# Designing a helical minibinder against a Fis family transcriptional regulator

A binder at this site has to cover greasy side chains while satisfying the polar groups scattered among them. The target, a Fis family transcriptional regulator from Lachnospiraceae (possibly just one domain of it), offers a patchwork of helix, strand and loop. Any amide or charge buried there gives up its water and needs a partner in return.

Target sequence: MKGKHRVIVSTKRLKYDFEIRRNITIIQGDSATGKTTLVDMIREAVNNPSGASVDLVCDKKCFVLDGTLWKEQLAAVSDSIVFIDEGNEFIKTIEFSKFIQNTDNYYVIVTRESLPALPYSVEEIYGIKTSGKYGRLEQKFNEFYRI

Starting binder, 94 residues: SITRKDKMSAERIREQINFVLQMYRAKENVAAAAQILIESLKIVLEEEIAGELRAVAKEVLELAKAFRENPNPDLEGQFKNAQRKLRRIIDRAQ

This is the structural model for those sequences.
């Protein structure tokens, strides 16, 4: 069954609630910090679940991929949502692009840079918009933008 | 003293432990994840590294072998303790 996968990650002070629709999602965070709070919250939830003040709700397994052993690690991961933060140079490579096209995972990549080697739709490029304690993903390119 | 290369190796080991524990908590293929960490540590231990890092890397190698065979909360706790040791090494490399 093809489906959309909802991801809810929250602390006492901030909640992200968004939907993954395609195999590659690009999130362009706030340029002021160079990193997004979203991936940090996901990382805290998956790495320290018993001691974390971060709650994560999703119908897919969630992983954060970091470092130089990405290929070996991804070979062990299937049918999951894989979050990759800015600063991981491997996301820019043709090798990574070719590898992930043969996987059944969803990839959420946070970066301010262009990733021309990756086959993503411009409709799946999002910014982050915060209102009070709620963070939302907002499409950057929308064919219905004129309205 | 602790070099920049030692810092980078400690950071990579800490990240690789995170992956093993993510797989464990997700009830996924822990044995495969542990084996990746084992192979990485064997390479690190062949290098010229600070004695503190070598001691922690040996500890993590034995934890990974044990975890591959019998993942459990006690070994998970020992991994977290090893990660704290790695963080101290990272912090002193500055």
């Amino acid at each position: 069954m093809k489906g959309k996968h909802r991801v809810i990650v929250s602390t006492k002070r901030l909640k992200y609630d968004f939907e993954i629709r395609r195999n590659i999602t690009i999130i362009q965070g706030d340029s002021a910090t160079g990193k997004t709070t979203l991936v940090d919250m996901i990382r805290e939830a998956v790495n320290n679940p018993s001691g974390a003040s971060v709650d994560l709700v999703c119908d897919k397994k969630c992983f954060v991929l970091d470092g130089t052993l990405w290929k070996e690690q991804l070979a062990a991961v299937s049918d999951s949502i894989v979050f990759i933060d800015e600063g991981n140079e491997f996301i820019k490579t043709i090798e990574f692009s070719k590898f992930i096209q043969n996987t059944d995972n969803y990839y959420v990549i946070v970066t301010r840079e262009s990733l021309p080697a990756l086959p993503y739709s411009v409709e799946e490029i999002y910014g982050i918009k915060t209102s009070g304690k709620y963070g939302r993903l907002e499409q950057k390119f929308n064919e219905f933008y004129r309205i | 003293s602790i070099t920049r290369k030692d810092k980078m190796s400690a950071e990579r080991i800490r990240e690789q432990i995170n992956f093993v524990l993510q797989m464990y908590r997700a009830k996924e293929n822990v044995a495969a994840a542990a084996q990746i960490l084992i192979e990485s540590l064997k390479i690190v231990l062949e290098e010229e590294i600070a004695g503190e890092l070598r001691a922690v890397a040996k500890e993590v190698l034995e934890l990974a072998k044990a975890f591959r065979e019998n993942p459990n909360p006690d070994l998970e706790g020992q991994f977290k303790n090893a990660q704290r040791k790695l963080r101290r090494i990272i912090d002193r490399a500055q």

All structures and effects here are computational: predictions, not assays, decide each outcome.

Helix 1 of the binder supplies most of the starting interface. Its Phe19, Gln22, Met23 and Ala26 face a target surface that includes Val46, Asn47, Phe63, Gln73, Ala76 and Val77, while Ile36 in helix 2 meets the target's Glu72. Each variant is compared with the parent sequence, meaning the best design up to that point.

## Glu39→Ile

Glu39→Ile is predicted to make the binder far less sticky toward the target. Glu39, in helix 2, has no stable target contact, yet the variant cannot be placed confidently. Contacts do not explain this, although β-branched isoleucine may suit the helix less well than glutamate. Glu39 stays.

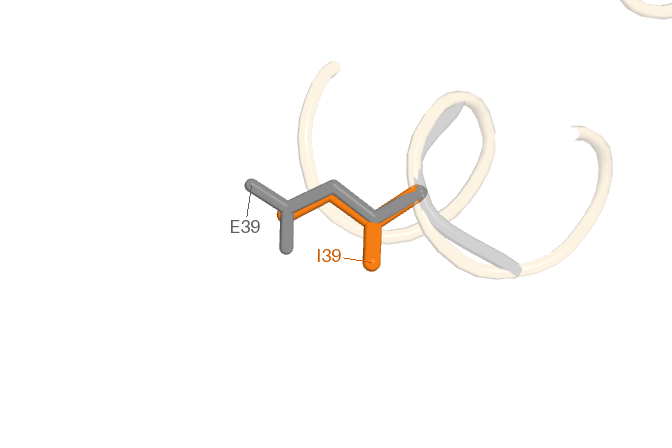
Glu39→Ile, with the old side chain gray and the new one orange; target residues, blue in these close-ups, are too distant to appear. Dashes in these pictures mark polar contacts in a single prediction; some don't hold up in repeat predictions, and the text doesn't count them.

## Lys7→Arg

Lys7→Arg versus the parent sequence is about equivalent in predicted binding. Both side chains are long and positive, and neither engages the target from this early position in helix 1. Lys7 is retained.

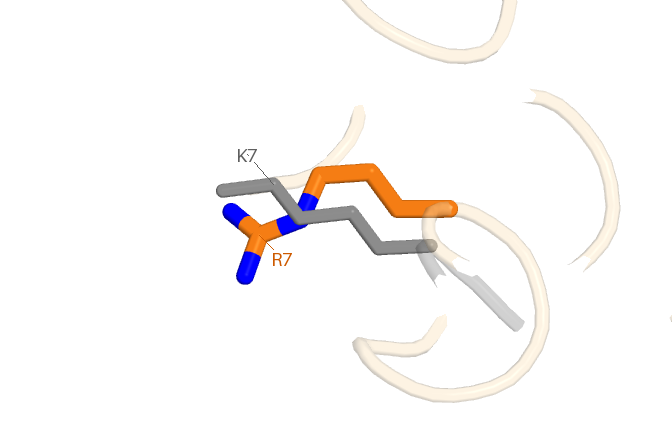
Lys7→Arg, with no target residue near enough to draw.

## Gln22→Lys

The Gln22→Lys variant is predicted to perform far worse than the parent sequence. Gln22 rests against the target's Val46 and Phe63 and hydrogen-bonds to Asn47 and the backbone of Val64. With lysine, no reliable pose emerges. An amide both donates and accepts hydrogen bonds, whereas lysine only donates and would probably bury a charge here. Gln22 stays.

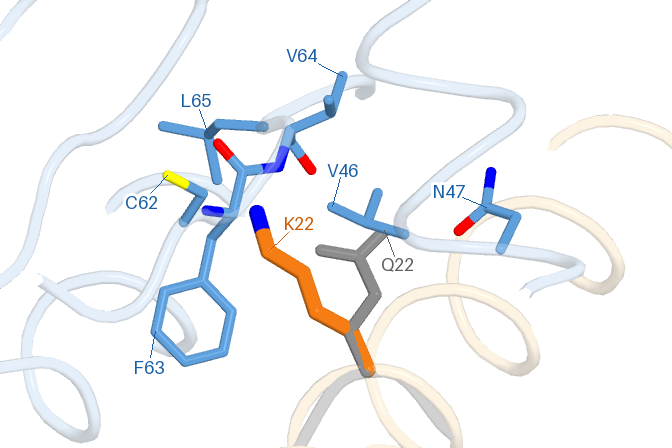
Gln22→Lys laid onto the parent's pose, with target residues including Val46, Asn47, Phe63 and Val64.

## Asn18→Gln

For Asn18→Gln, the predicted result is a loss of binding relative to the parent sequence. Asn18, in helix 1, leans on the target's Asn47. Glutamine keeps that contact and adds a hydrogen bond, and the binder's Asn29 gains one to the backbone of target Ala76. However, binder Glu15 leaves target Asp66. The longer side chain may shift the helix slightly, so extra hydrogen bonds need not mean a better fit. Asn18 is kept.

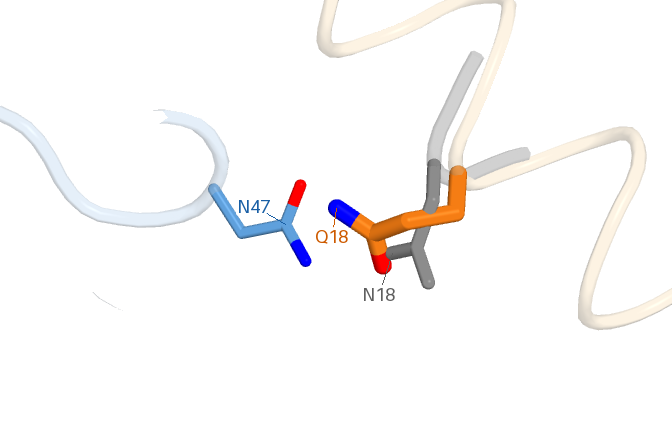
Asn18→Gln beside the target's Asn47.

## Ile36→Arg

Carrying Ile36→Arg, the modelled complex appears much less stable than with the parent sequence. Ile36 lies against the target's Glu72, so arginine might seem to offer a salt bridge, but the variant has no dependable pose. A bulky, strongly hydrated guanidinium may be a poor replacement for nonpolar packing here. The substitution is dropped.

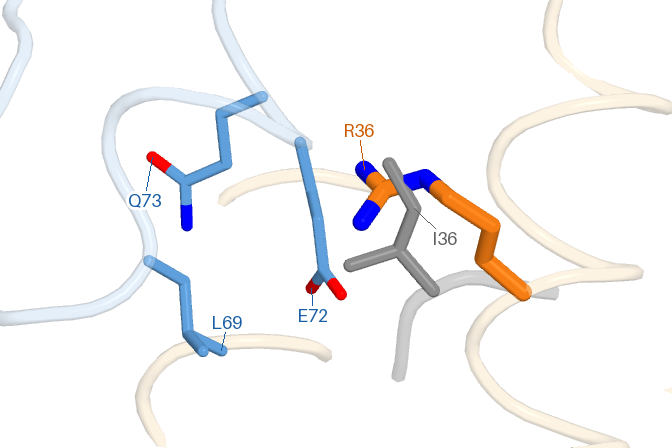
Ile36→Arg near the target's Leu69, Glu72 and Gln73.

## Met23→Trp

Met23→Trp renders the binder much less sticky in the prediction. Methionine reaches from helix 1 to the target's Phe63 and Ala76, while tryptophan leaves the binder's placement uncertain. Both are hydrophobic, so shape is the likely problem: a flexible chain can fit where a rigid double ring cannot. Met23 stays.

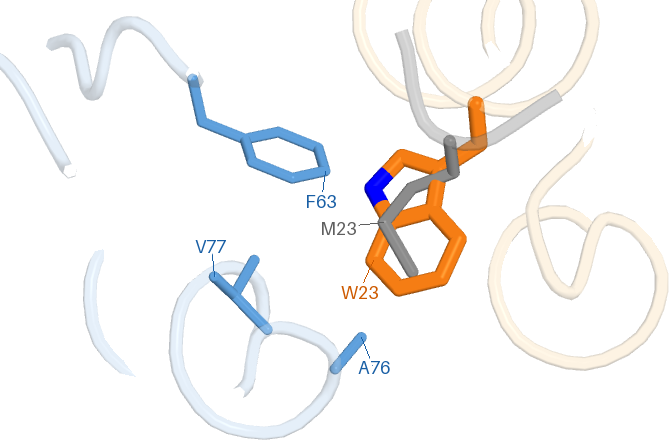
Met23→Trp with the target's Phe63, Ala76 and Val77.

## Ile43→Lys

Against the parent sequence, Ile43→Lys is predicted to bind more strongly. Neither residue holds a target contact from this spot in helix 2. Elsewhere, binder Ile36 picks up the target's Gln73, while binder Arg25 loses its hydrogen bond to the Val46 backbone and its packing against Asn47. The effect seems indirect, perhaps because lysine favors a helix more than isoleucine does. This variant becomes the parent sequence.

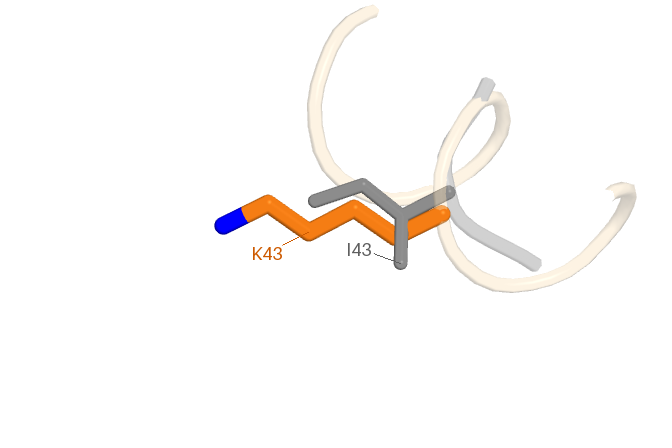
Ile43→Lys, with no target residue close enough to show.

## Glu39→Ile, with Lys43 present

On this background, Glu39→Ile is predicted to perform worse than the parent sequence, though the drop is smaller than before. Neither side chain makes a lasting target contact. Glu39 could now pair with Lys43 one helical turn away, but that cannot explain the earlier loss, so a general role in supporting helix 2 is more plausible. Glu39 is again retained.

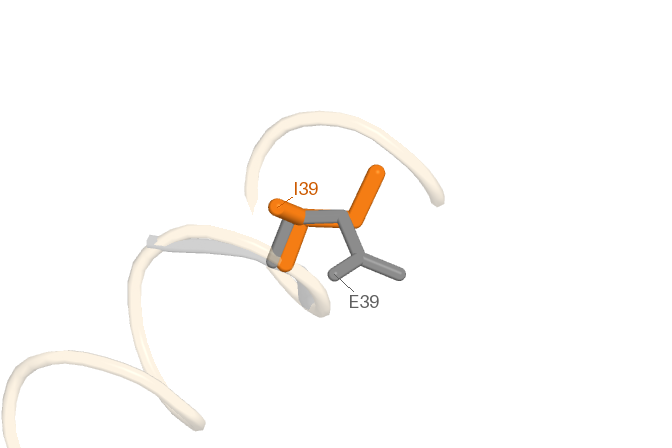
Glu39→Ile in the Lys43 background, with no target residue in drawing range.

## Lys42→Glu

With Lys42→Glu, computed binding shows a gain over the parent sequence. This helix 2 position has no persistent target contact before or after, so the interface offers no explanation. The reversal may improve the binder's local charge balance, though the gain from adding Lys43 argues against a simple preference for negative charge. Glu42 is carried forward with Lys43.

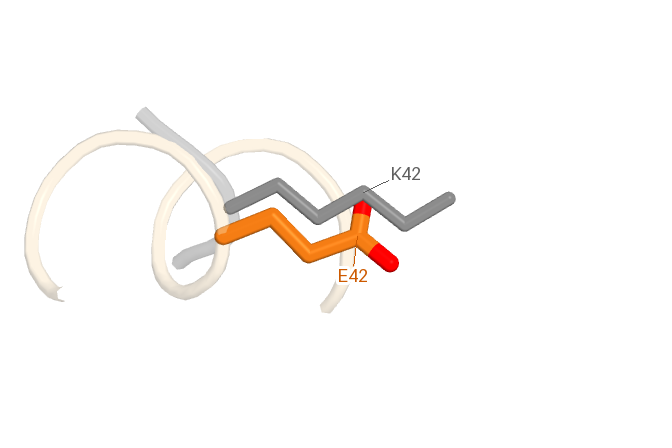
Lys42→Glu, with no target residue nearby to draw.

## Ala26→Met

With Ala26→Met, the predicted complex appears far less stable than that of the parent sequence. Methionine touches the same target residues as alanine, Lys61 and Phe63, but binder Ile36 loses target Gln73. The end of helix 1 probably sits so close to the target that extra bulk props the surfaces apart. Ala26 stays.

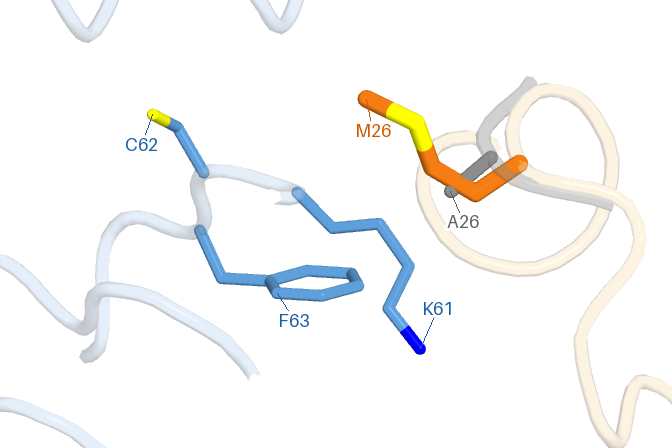
Ala26→Met beside the target's Lys61, Cys62 and Phe63.

## Glu69→Asp

Glu69→Asp leaves the binder far less sticky, according to the prediction. The binder's position 69, in helix 3, makes no consistent target contact with either acid, so contacts cannot account for the loss. Aspartate is a poorer helix former and may unsettle the fold. Glu69 is kept.

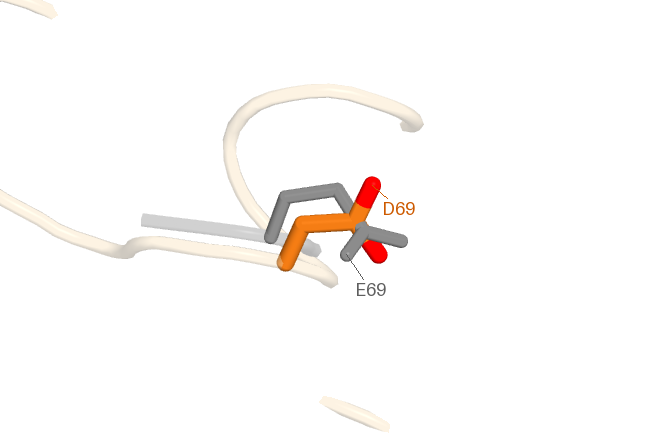
Glu69→Asp in the binder, with no target residue close enough to appear.

## Ile36→Met

Ile36→Met versus the parent sequence comes out stronger in modelled binding. Methionine keeps isoleucine's contacts with the target's Glu72 and Gln73. In helix 1, Arg12 now reaches target Leu69, and Leu21 and Tyr24 reach target Pro49, although Met23 lets go of target Ala76. Methionine is unbranched and, unlike arginine, uncharged, which may let the binder settle more closely while preserving nonpolar packing. Met36 joins the parent sequence.

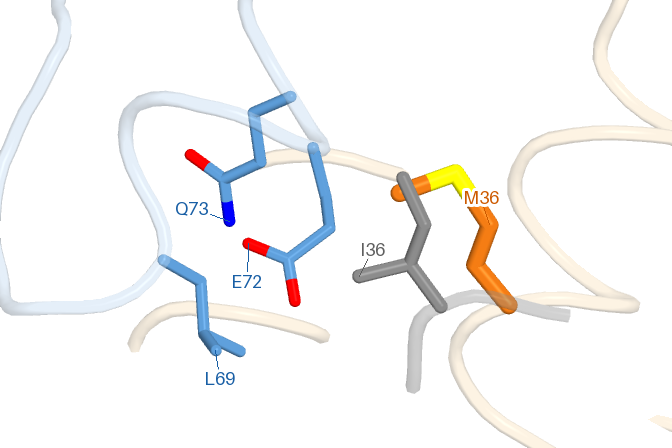
Ile36→Met with the target's Leu69, Glu72 and Gln73.

## Ser9→Ala

The Ser9→Ala variant is predicted to outperform the parent sequence. Neither residue engages the target, but binder Met23 regains target Ala76, and binder Asn29 hydrogen-bonds to that residue's backbone. Alanine strongly favors helices and may steady helix 1, which carries most of the interface. Ala9 is adopted.

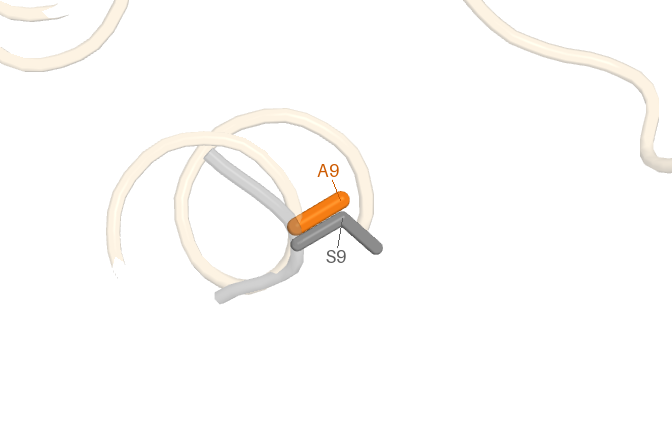
Ser9→Ala, with no target residue within drawing distance.

## Phe19→Ser

For Phe19→Ser, the computed result is a large loss of binding relative to the parent sequence. The ring of Phe19 covers the target's Gln73 and Val77, and with serine no convincing pose is found. A small hydroxyl side chain presumably cannot replace that broad nonpolar surface in the middle of the interface. Phe19 stays.

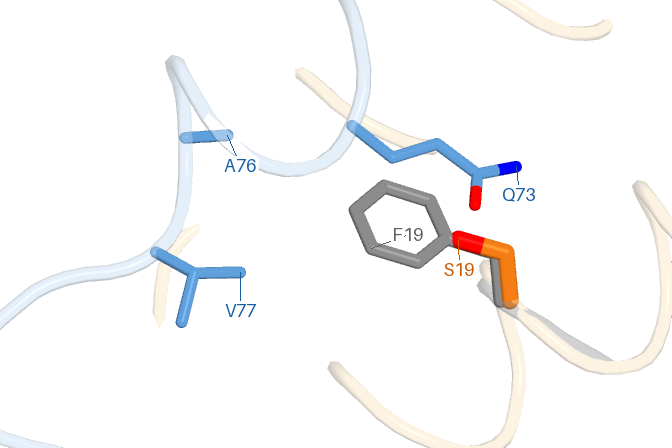
Phe19→Ser laid onto the parent's pose, with the target's Gln73, Ala76 and Val77.

## Glu76→Asp

Carrying Glu76→Asp, the modelled complex appears less stable than with the parent sequence. The binder's Glu76, in helix 4, now lies against the target's Pro49 and Ser50, hydrogen-bonding to both the side chain and backbone of Ser50. Aspartate keeps all these contacts, so they do not explain the loss. Its shorter reach or weaker helix preference may be responsible. Glu76 is retained.

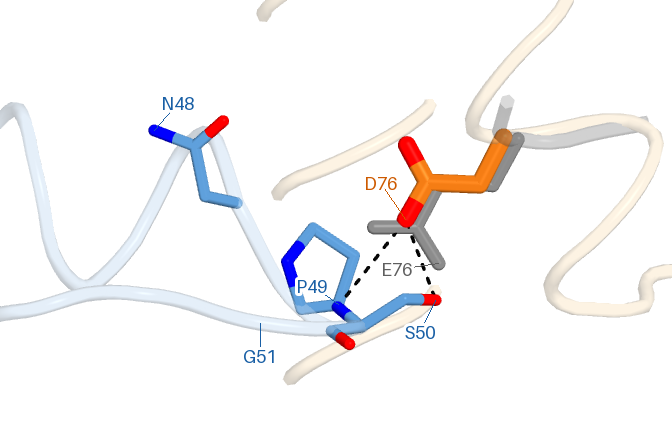
Glu76→Asp beside the target's Asn48, Pro49, Ser50 and Gly51.

## Leu21→Gln

Leu21→Gln is predicted to make the binder far less sticky toward the target. Leucine, in helix 1, rests on the ring of the target's Pro49, whereas the glutamine variant has no well-defined pose. A polar amide is probably a poor partner for that nonpolar ring, and it may also weaken the binder's own packing. Leu21 stays.

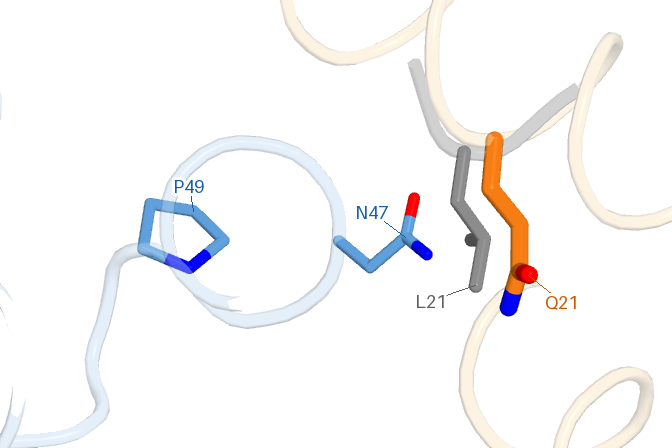
Leu21→Gln near the target's Asn47 and Pro49.

## The resulting design

The best design is Ser9→Ala/Ile36→Met/Lys42→Glu/Ile43→Lys. It is predicted to bind far better than the starting binder, with a confidently modelled interface. Of its substituted residues, only Met36 touches the target.

Final sequence: SITRKDKMAAERIREQINFVLQMYRAKENVAAAAQMLIESLEKVLEEEIAGELRAVAKEVLELAKAFRENPNPDLEGQFKNAQRKLRRIIDRAQ

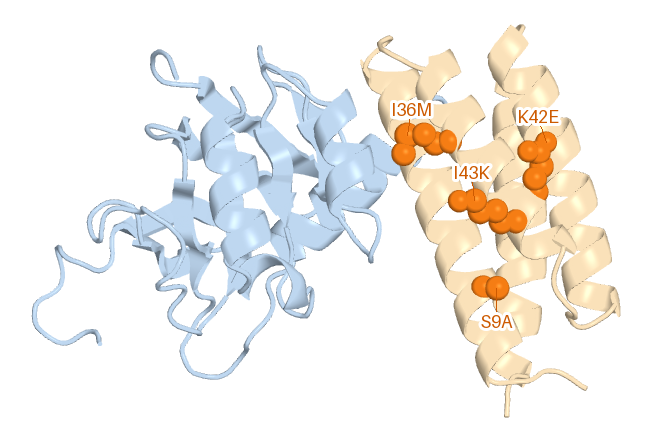
The whole final complex, with the target pale blue, the binder pale orange and the substituted side chains as orange spheres.

## What this target wants from a binder

The predictions favor a closely fitted helix 1. It needs a large nonpolar side chain, Phe19, over the target's Gln73 and Val77, and a flexible one, Met23, against Phe63 and Ala76. The binder's Leu21 covers target Pro49, and its small Ala26 fits beside target Lys61 and Phe63. Neutral amides suit the region around the target's Asn47: a short Asn18, and a Gln22 that also reaches the target's Val64 backbone.

Beyond helix 1, the predictions favor flexible, uncharged Met36 against the target's Glu72 and Gln73, and glutamate at binder position 76 for the target's Ser50. In the final model, binder Glu28 also forms a salt bridge with target Lys61, and binder Lys80 hydrogen-bonds to target Asn48 and the Asn47 backbone, though neither is tested by substitution. Away from the interface, helix-friendly Ala9, Glu39, Glu42, Lys43 and Glu69 are preferred.

In the binder, the predictions argue against positive charge at 22 or 36, added bulk at 18, 23 or 26, polar replacements at 19 or 21, isoleucine at 39, and shortening the glutamates at 69 or 76.